Variants of a helical minibinder against the enamine deaminase RidA

The binder covers a stretch of β-sheet on the enamine deaminase RidA (YjgF/YER057c/UK114 family), together with the loops and short helical segments at its edges. On this surface, exposed aromatic and aliphatic side chains lie among acidic ones. The 69-residue minibinder meets it with two helices.

Target sequence: MPTHPDAPARFRVYQGSTLLGWSALESADPPMGVAFGQFIVAPAYAGLQQQVRALAGASQSGLHLVVHHLDQPVPALGVSIQDYSAECGADAIEITVLGIAYPLYEQLFPQAVAAYQQAMG

Starting binder sequence: QKSPITLKEFEYNFKRTFNRLQLQFQWLVDEYKENGLTEDLKRKMKIFPEKFKEFLEESAEQFKEVLKQ

The two are predicted to dock like this:
């Protein structure tokens, strides 16, 4: 059963049909329905980078960013890229995904949900 | 090996966390305007202030670490 073993991370980030990059969304906030992580750039991101930086801290709904997992879009209320690489190093780009509903959130981040439930006692 | 946090790392952590919290806050406000005070929104509004408090505490600790250098 082939997978994508050379993909840098399991989530792909698109603008329309254009691949902008990847993320593992390695940080999770299960009660808020939020996930975030390092954004790993693909070549096409360079064309969007200035616009992303101009929108730092603001809504990026006008960029129409979508995250995919296993070639399926992840429904979310918001997707935003925060690019601090000019001042904080080349790896200082983060993606945030807001408003992933259950049960999908637990399906995507089962270990994070389990850890949160254990901390609740 | 634990390395001391640098000024660049602090700046990055502060900016990314602050902006992420700002986006979340705006989302909570928009949800309230659109749908009113649902049970899901009540729960998130109770949790969100603690996220902001944790951010301030973590930022203060990281800044103290930077100043030791």

All structures and effects described here are computed predictions, and none has been confirmed by experiment.

In the starting model, helix 1 of the binder runs from Tyr12, against target Tyr84 and Cys88, past Arg16 and Arg20, both paired with target Glu94, to Trp27, against target Leu77. Helix 2 covers target Asp29, Pro31 and Met32. Each design is made from, and compared with, the best one so far, called the reference. Replacements are always in the binder.

1. With tyrosine in place of Arg16, on helix 1, the predicted effect is negative. The arginine lies against target Tyr84 and forms a salt bridge with target Glu94. The tyrosine cannot be placed with confidence, so its contacts are unknown. It may be that a large, neutral ring fits poorly beside this acidic strand residue. The starting design remains the reference.

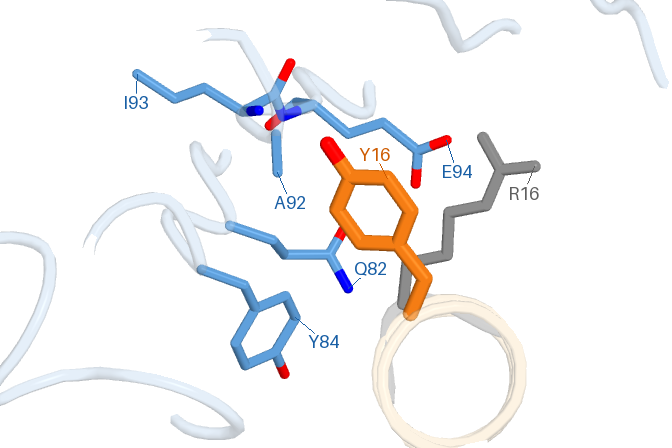
Tyrosine in place of Arg16 near target Gln82, Tyr84 and Glu94, with the old side chain gray, the new one orange and target residues blue. Throughout, dashed lines are the polar contacts of just the one model drawn; the text counts only contacts that most of the models share.

2. Leucine in place of Phe48, on helix 2, has a strongly positive predicted effect. The phenylalanine only grazes target Met32, whereas the leucine packs against it. Binder Trp27 also gains target Leu98, while binder Leu28 leaves Met32. The smaller aliphatic side chain probably lets both helices settle better on this hydrophobic patch. This design becomes the reference.

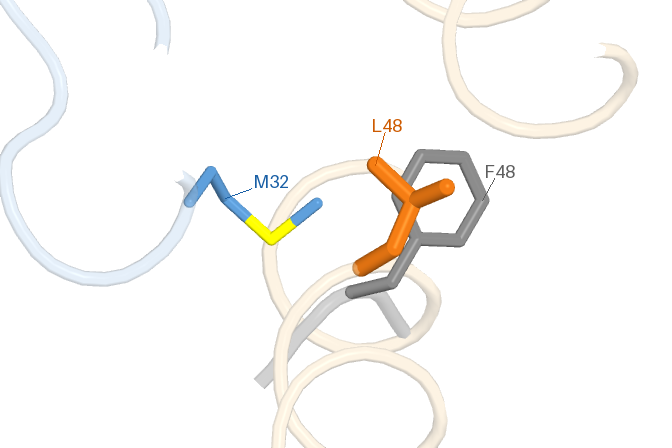
Leucine in place of Phe48, beside target Met32.

3. For aspartate in place of Asn19, in the middle of helix 1, the predicted effect is positive. Like the asparagine, the aspartate touches target Gly57 and hydrogen-bonds to target Tyr84. It adds a hydrogen bond to the Gly57 backbone and packing against target Gln82 and Tyr84. A carboxylate is a strong acceptor of nearly the same size as the amide, which may suit the space between these loops. Asp19 is carried forward.

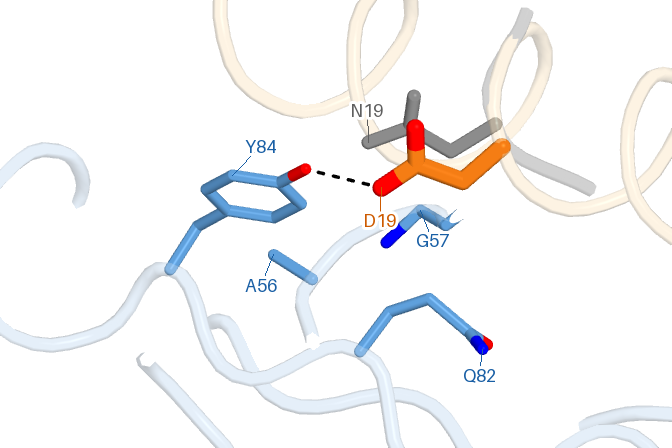
Aspartate in place of Asn19, with target Ala56, Gly57, Gln82 and Tyr84.

4. Serine in place of Tyr12 and histidine in place of Arg16 together have a neutral predicted effect. Serine keeps the contact with target Cys88 but gives up target Tyr84, Ala92 and a hydrogen bond to the Ile93 backbone. Histidine loses the salt bridge to target Glu94, yet still touches it, packs against target Gln82, Tyr84 and Ala92, and bonds to the backbone of Gln82 and Ala92. The histidine seems to cover some of the surface that the tyrosine vacates, so gains and losses may cancel. Neither replacement is kept.

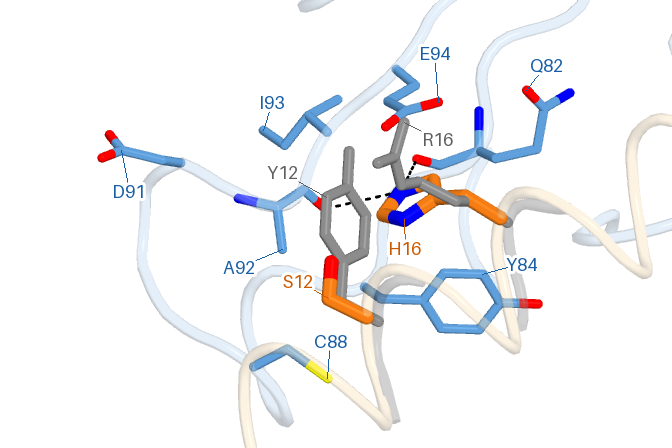
Serine in place of Tyr12 and histidine in place of Arg16, with target Gln82, Tyr84, Cys88, Ala92 and Glu94.

5. Lysine in place of Glu11, early in helix 1, leaves the prediction about the same. The glutamate only brushes target Cys88, and the lysine finds no stable partner. Tolerance of a charge reversal suggests a position on the rim of the interface. Glu11 stays.

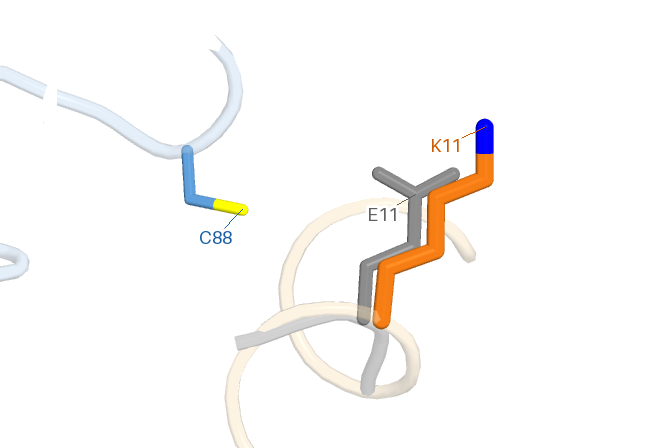
Lysine in place of Glu11, near target Cys88.

6. With leucine in place of Arg20, on helix 1, the predicted effect is strongly negative. Both side chains rest on Phe36 and Thr96 of the target's sheet, but leucine cannot form the salt bridge to target Glu94. On helix 2, binder Ile47 also loses target Pro31. Hydrophobic contact alone appears insufficient here, and the charge or reach of arginine probably matters. The reference is unchanged.

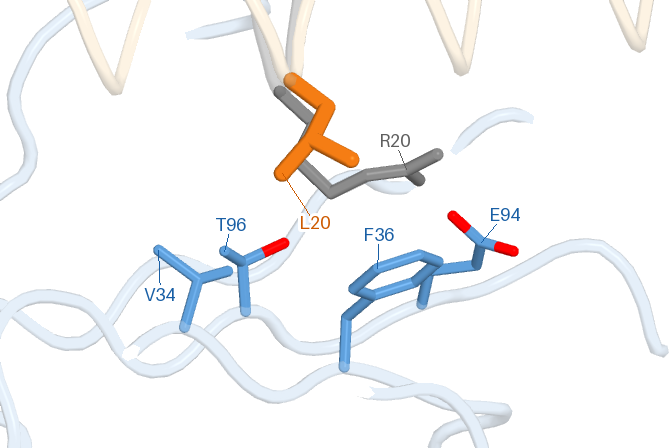
Leucine in place of Arg20, with target Val34, Phe36, Glu94 and Thr96.

7. Threonine in place of Gln24, on helix 1, combined with arginine in place of Lys51, on helix 2, gives a positive predicted effect. The glutamine packs against target Val34 and Leu98, which the shorter threonine hardly reaches. The arginine keeps the lysine's packing and salt bridge with target Asp29. Elsewhere, binder Leu23 gains target Gly57, binder Leu48 leaves target Met32, and binder Arg20 loses its salt bridge to target Glu94. These contacts do not readily explain the gain, and neither replacement can be credited alone. Both enter the reference.

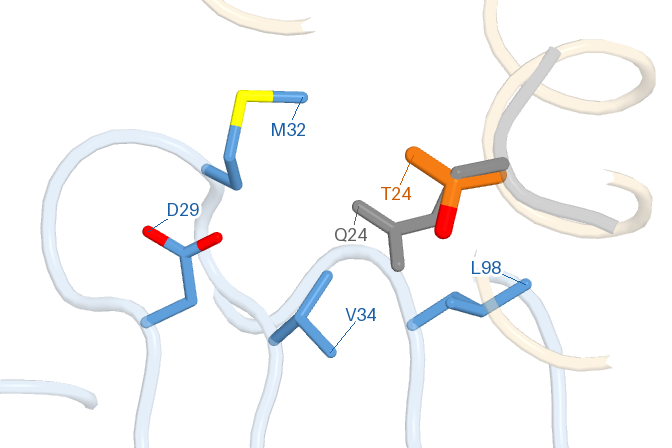
Threonine in place of Gln24, with target Asp29, Met32, Val34 and Leu98.

8. Phenylalanine in place of Tyr12, together with leucine in place of Arg20, has a strongly negative predicted effect. Each new side chain preserves the packing of the old one, but phenylalanine lacks the hydroxyl and loses the hydrogen bonds to the backbone of target Ile93 and Glu94. Binder Asp19 also stops packing against target Gly57 and Gln82. Design 6 makes Leu20 the likelier cause, although Phe12 may contribute. Since Arg20 has no salt bridge in this reference, its value may lie more broadly in its length or in holding positive charge near an acidic surface. Both replacements are dropped.

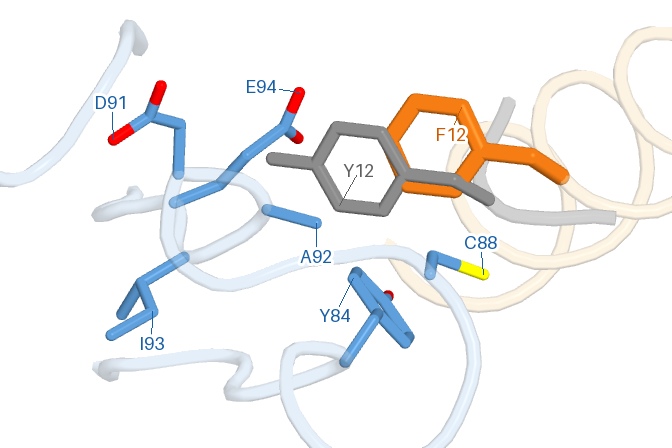
Phenylalanine in place of Tyr12, with target Tyr84, Cys88, Ala92, Ile93 and Glu94.

9. For arginine in place of Lys15 and proline in place of Arg51, the predicted effect is negative. At position 15, on helix 1, either basic side chain lies against target Tyr84. Proline loses the salt bridge to target Asp29 and scarcely touches that residue, while binder Leu28 regains target Met32. Proline also lacks the amide hydrogen needed within a helix, so it is the more plausible cause, though the pair does not isolate it. The reference stands.

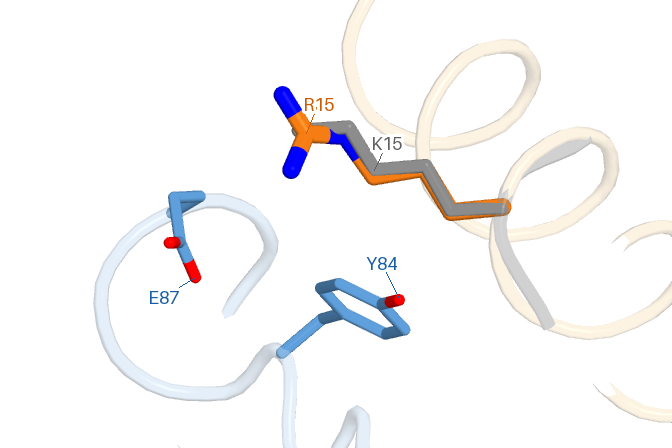
Arginine in place of Lys15, near target Tyr84 and Glu87.

10. Serine in place of Lys8, near the start of helix 1, is neutral in the prediction. The lysine makes only glancing contact with target Glu87 and Cys88, and the serine hydrogen-bonds to the Cys88 backbone. A bond at the edge of an interface competes with water, which may be why it adds little. Lys8 is retained.

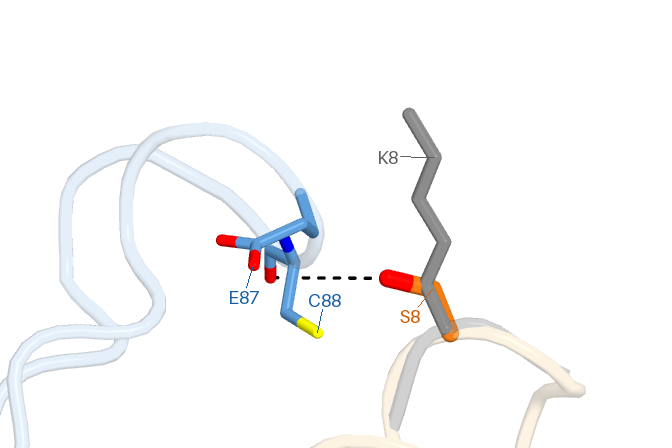
Serine in place of Lys8, beside target Glu87 and Cys88.

11. With tyrosine in place of Arg51, the prediction is essentially unchanged. A hydrogen bond to target Asp29 takes over from the salt bridge, and the ring packs against both Asp29 and target Met32. Binder Thr24, Trp27 and Leu28 also close on Met32, while binder Tyr12 loses its bond to the target Glu94 backbone. Positive charge thus seems dispensable at position 51 when a polar contact and extra packing compensate. The reference keeps Arg51.

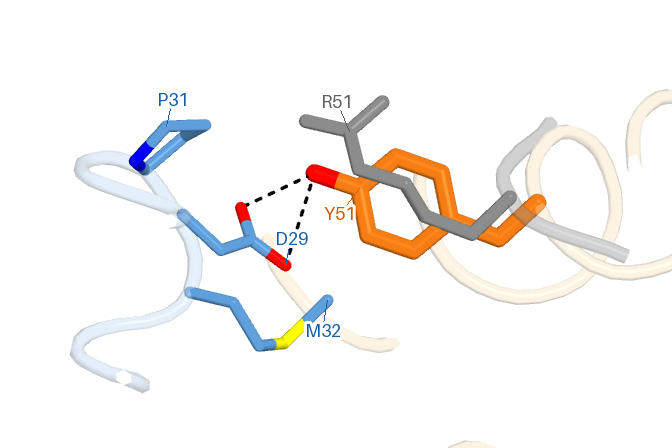
Tyrosine in place of Arg51, with target Asp29, Pro31 and Met32.

12. Glutamine in place of Leu23, on helix 1, and tryptophan in place of Lys44, on helix 2, produce a large negative predicted effect. The leucine rests on target Gly57 and Ala58, whereas the glutamine hydrogen-bonds to that loop's backbone from Ala56 to Ala58 and to target Ser80. The tryptophan keeps the lysine's contact with target Met32, bonds to its backbone, and reaches target Leu77 and Gly99. Among other shifts, binder Tyr12 loses its hydrogen bonds to the target backbone and binder Glu11 leaves target Cys88. The local gains do not account for the outcome. Burying a polar amide may be costly, or the new side chains may displace the far end of helix 1. Neither is kept.

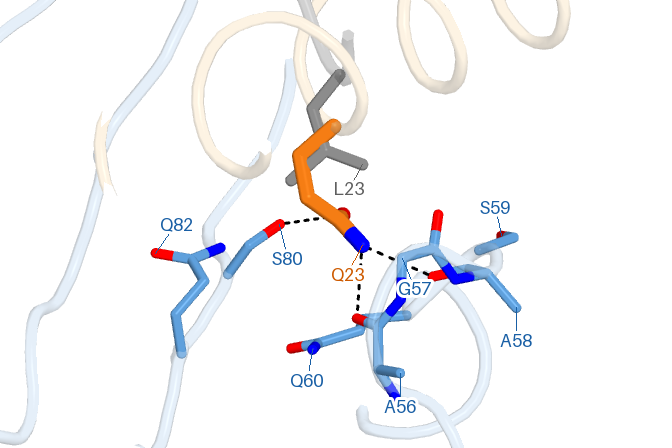
Glutamine in place of Leu23, with target Ala56, Gly57, Ala58 and Ser80.

13. Valine in place of Ile47, on helix 2, has no appreciable predicted effect. Isoleucine touches target Pro31 and Met32, and valine, one carbon smaller, retains only Met32. The Pro31 contact therefore appears to matter little, which also makes its loss an unlikely explanation for design 6. Ile47 stays.

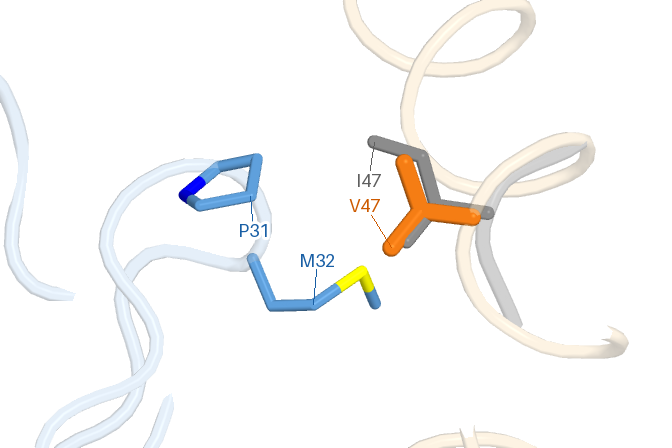
Valine in place of Ile47, beside target Pro31 and Met32.

14. For arginine in place of Lys8, the predicted effect is neutral. The arginine packs against target Cys88, which the lysine merely skims, and binder Tyr12 loses its bond to the target Glu94 backbone. As with serine, closer contact at this edge brings no clear benefit, and the reference is unchanged.

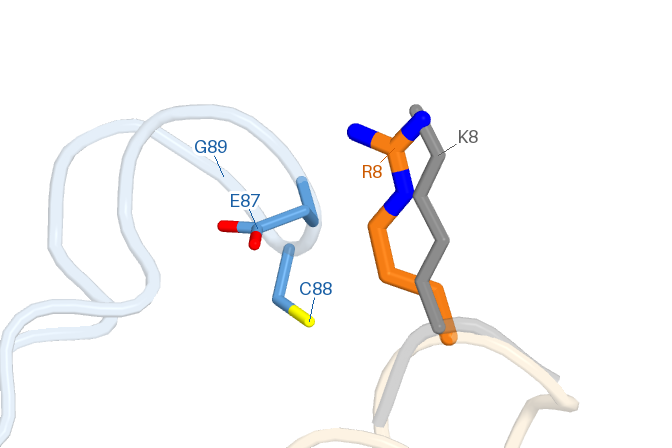
Arginine in place of Lys8, with target Glu87, Cys88 and Gly89.

15. With phenylalanine in place of Leu23 and glutamine in place of Arg51, the predicted effect is strongly negative. The phenylalanine lies on target Ser80 and Leu98 instead of Gly57 and Ala58, and the glutamine reduces the salt bridge with target Asp29 to a hydrogen bond. Binder Asp19 loses its packing against target Gly57 and Gln82, and binder Tyr12 its bond to the target Glu94 backbone. Because design 11 tolerates an uncharged residue at position 51, suspicion falls on the bulky ring at 23, though this remains an inference. The pair is discarded.

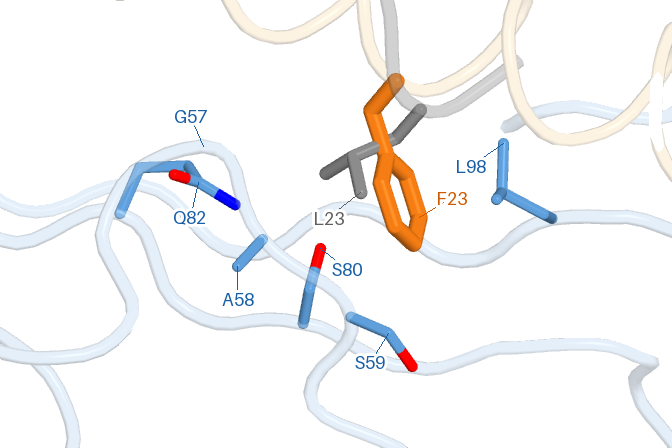
Phenylalanine in place of Leu23, with target Gly57, Ala58, Ser80 and Leu98.

16. Arginine in place of Gln22, on helix 1, with tryptophan in place of Arg51, gives a negative predicted effect. The glutamine hydrogen-bonds to the backbone of target Gly57, which the new arginine hardly contacts. The tryptophan trades the salt bridge with target Asp29 for a hydrogen bond and spreads onto target Met32 and Val34. Binder Arg20 regains its salt bridge to target Glu94, and binder Thr24 and Trp27 reach Met32, while binder Glu11 leaves target Cys88. The tryptophan behaves much like the tolerated tyrosine, so the lost bond to Gly57 may be the cost, although the larger ring cannot be excluded. Neither replacement is carried forward.

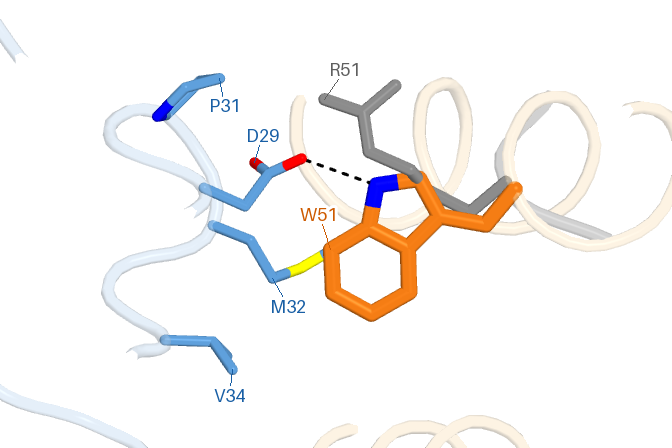
Tryptophan in place of Arg51, with target Asp29, Pro31, Met32 and Val34.

17. Tryptophan in place of Glu11 makes little predicted difference. In this reference the glutamate packs against target Cys88, and the tryptophan, for all its size, only grazes it. Binder Tyr12 again loses its bond to the target Glu94 backbone without evident cost. As in design 5, position 11 looks peripheral, and Glu11 remains.

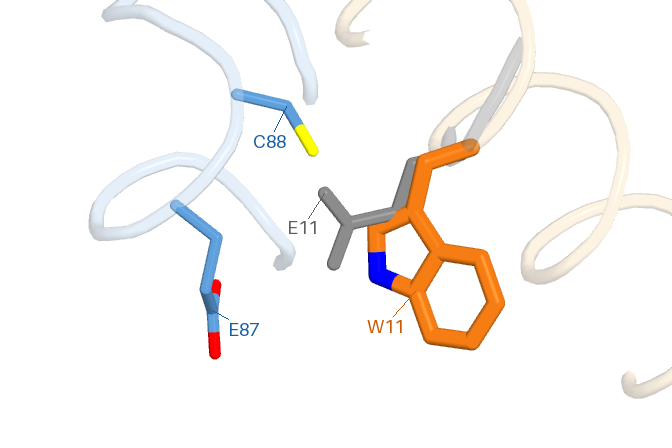
Tryptophan in place of Glu11, near target Glu87 and Cys88.

The best design overall is design 7, which carries aspartate in place of Asn19, threonine in place of Gln24, leucine in place of Phe48 and arginine in place of Lys51. Relative to the start, the predicted effect is strongly positive, and the interface is modelled with confidence.

Final binder sequence: QKSPITLKEFEYNFKRTFDRLQLTFQWLVDEYKENGLTEDLKRKMKILPERFKEFLEESAEQFKEVLKQ

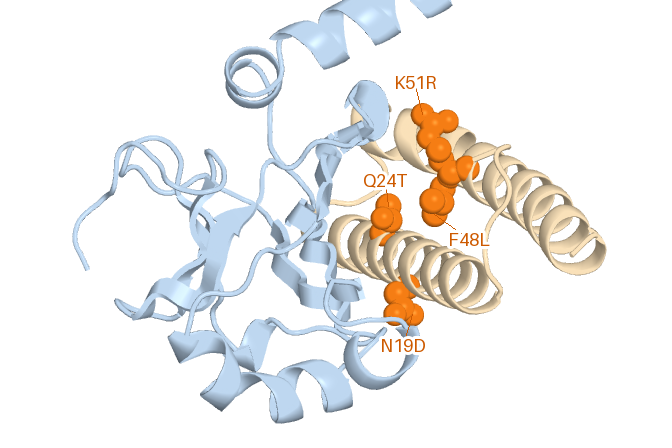
The whole final complex, with the target pale blue, the binder pale orange and the side chains that differ from the start as orange spheres.

On this target, the predictions favor a helix 1 with arginine at position 20, over target Phe36 and Thr96, and aspartate at 19, between target Gly57 and Tyr84. Binder Gln22 and Leu23 hold the Gly57 loop and look worth keeping, though that evidence comes only from paired replacements. Binder Tyr12 and Arg16 cover the region around target Tyr84 and Glu94, where serine and histidine together do about as well. Binder Trp27 lies on target Leu77, Leu98 and Gly99, but is never varied.

On helix 2, the predictions favor leucine over phenylalanine at 48, accept isoleucine or valine at 47 against target Met32, and accept arginine or tyrosine at 51 as a partner for target Asp29. Positions 8 and 11, at the rim of helix 1, tolerate every replacement tried. The predictions argue against leucine at 20 and tyrosine at 16 and, less certainly, against glutamine or phenylalanine at 23, arginine at 22 and proline at 51.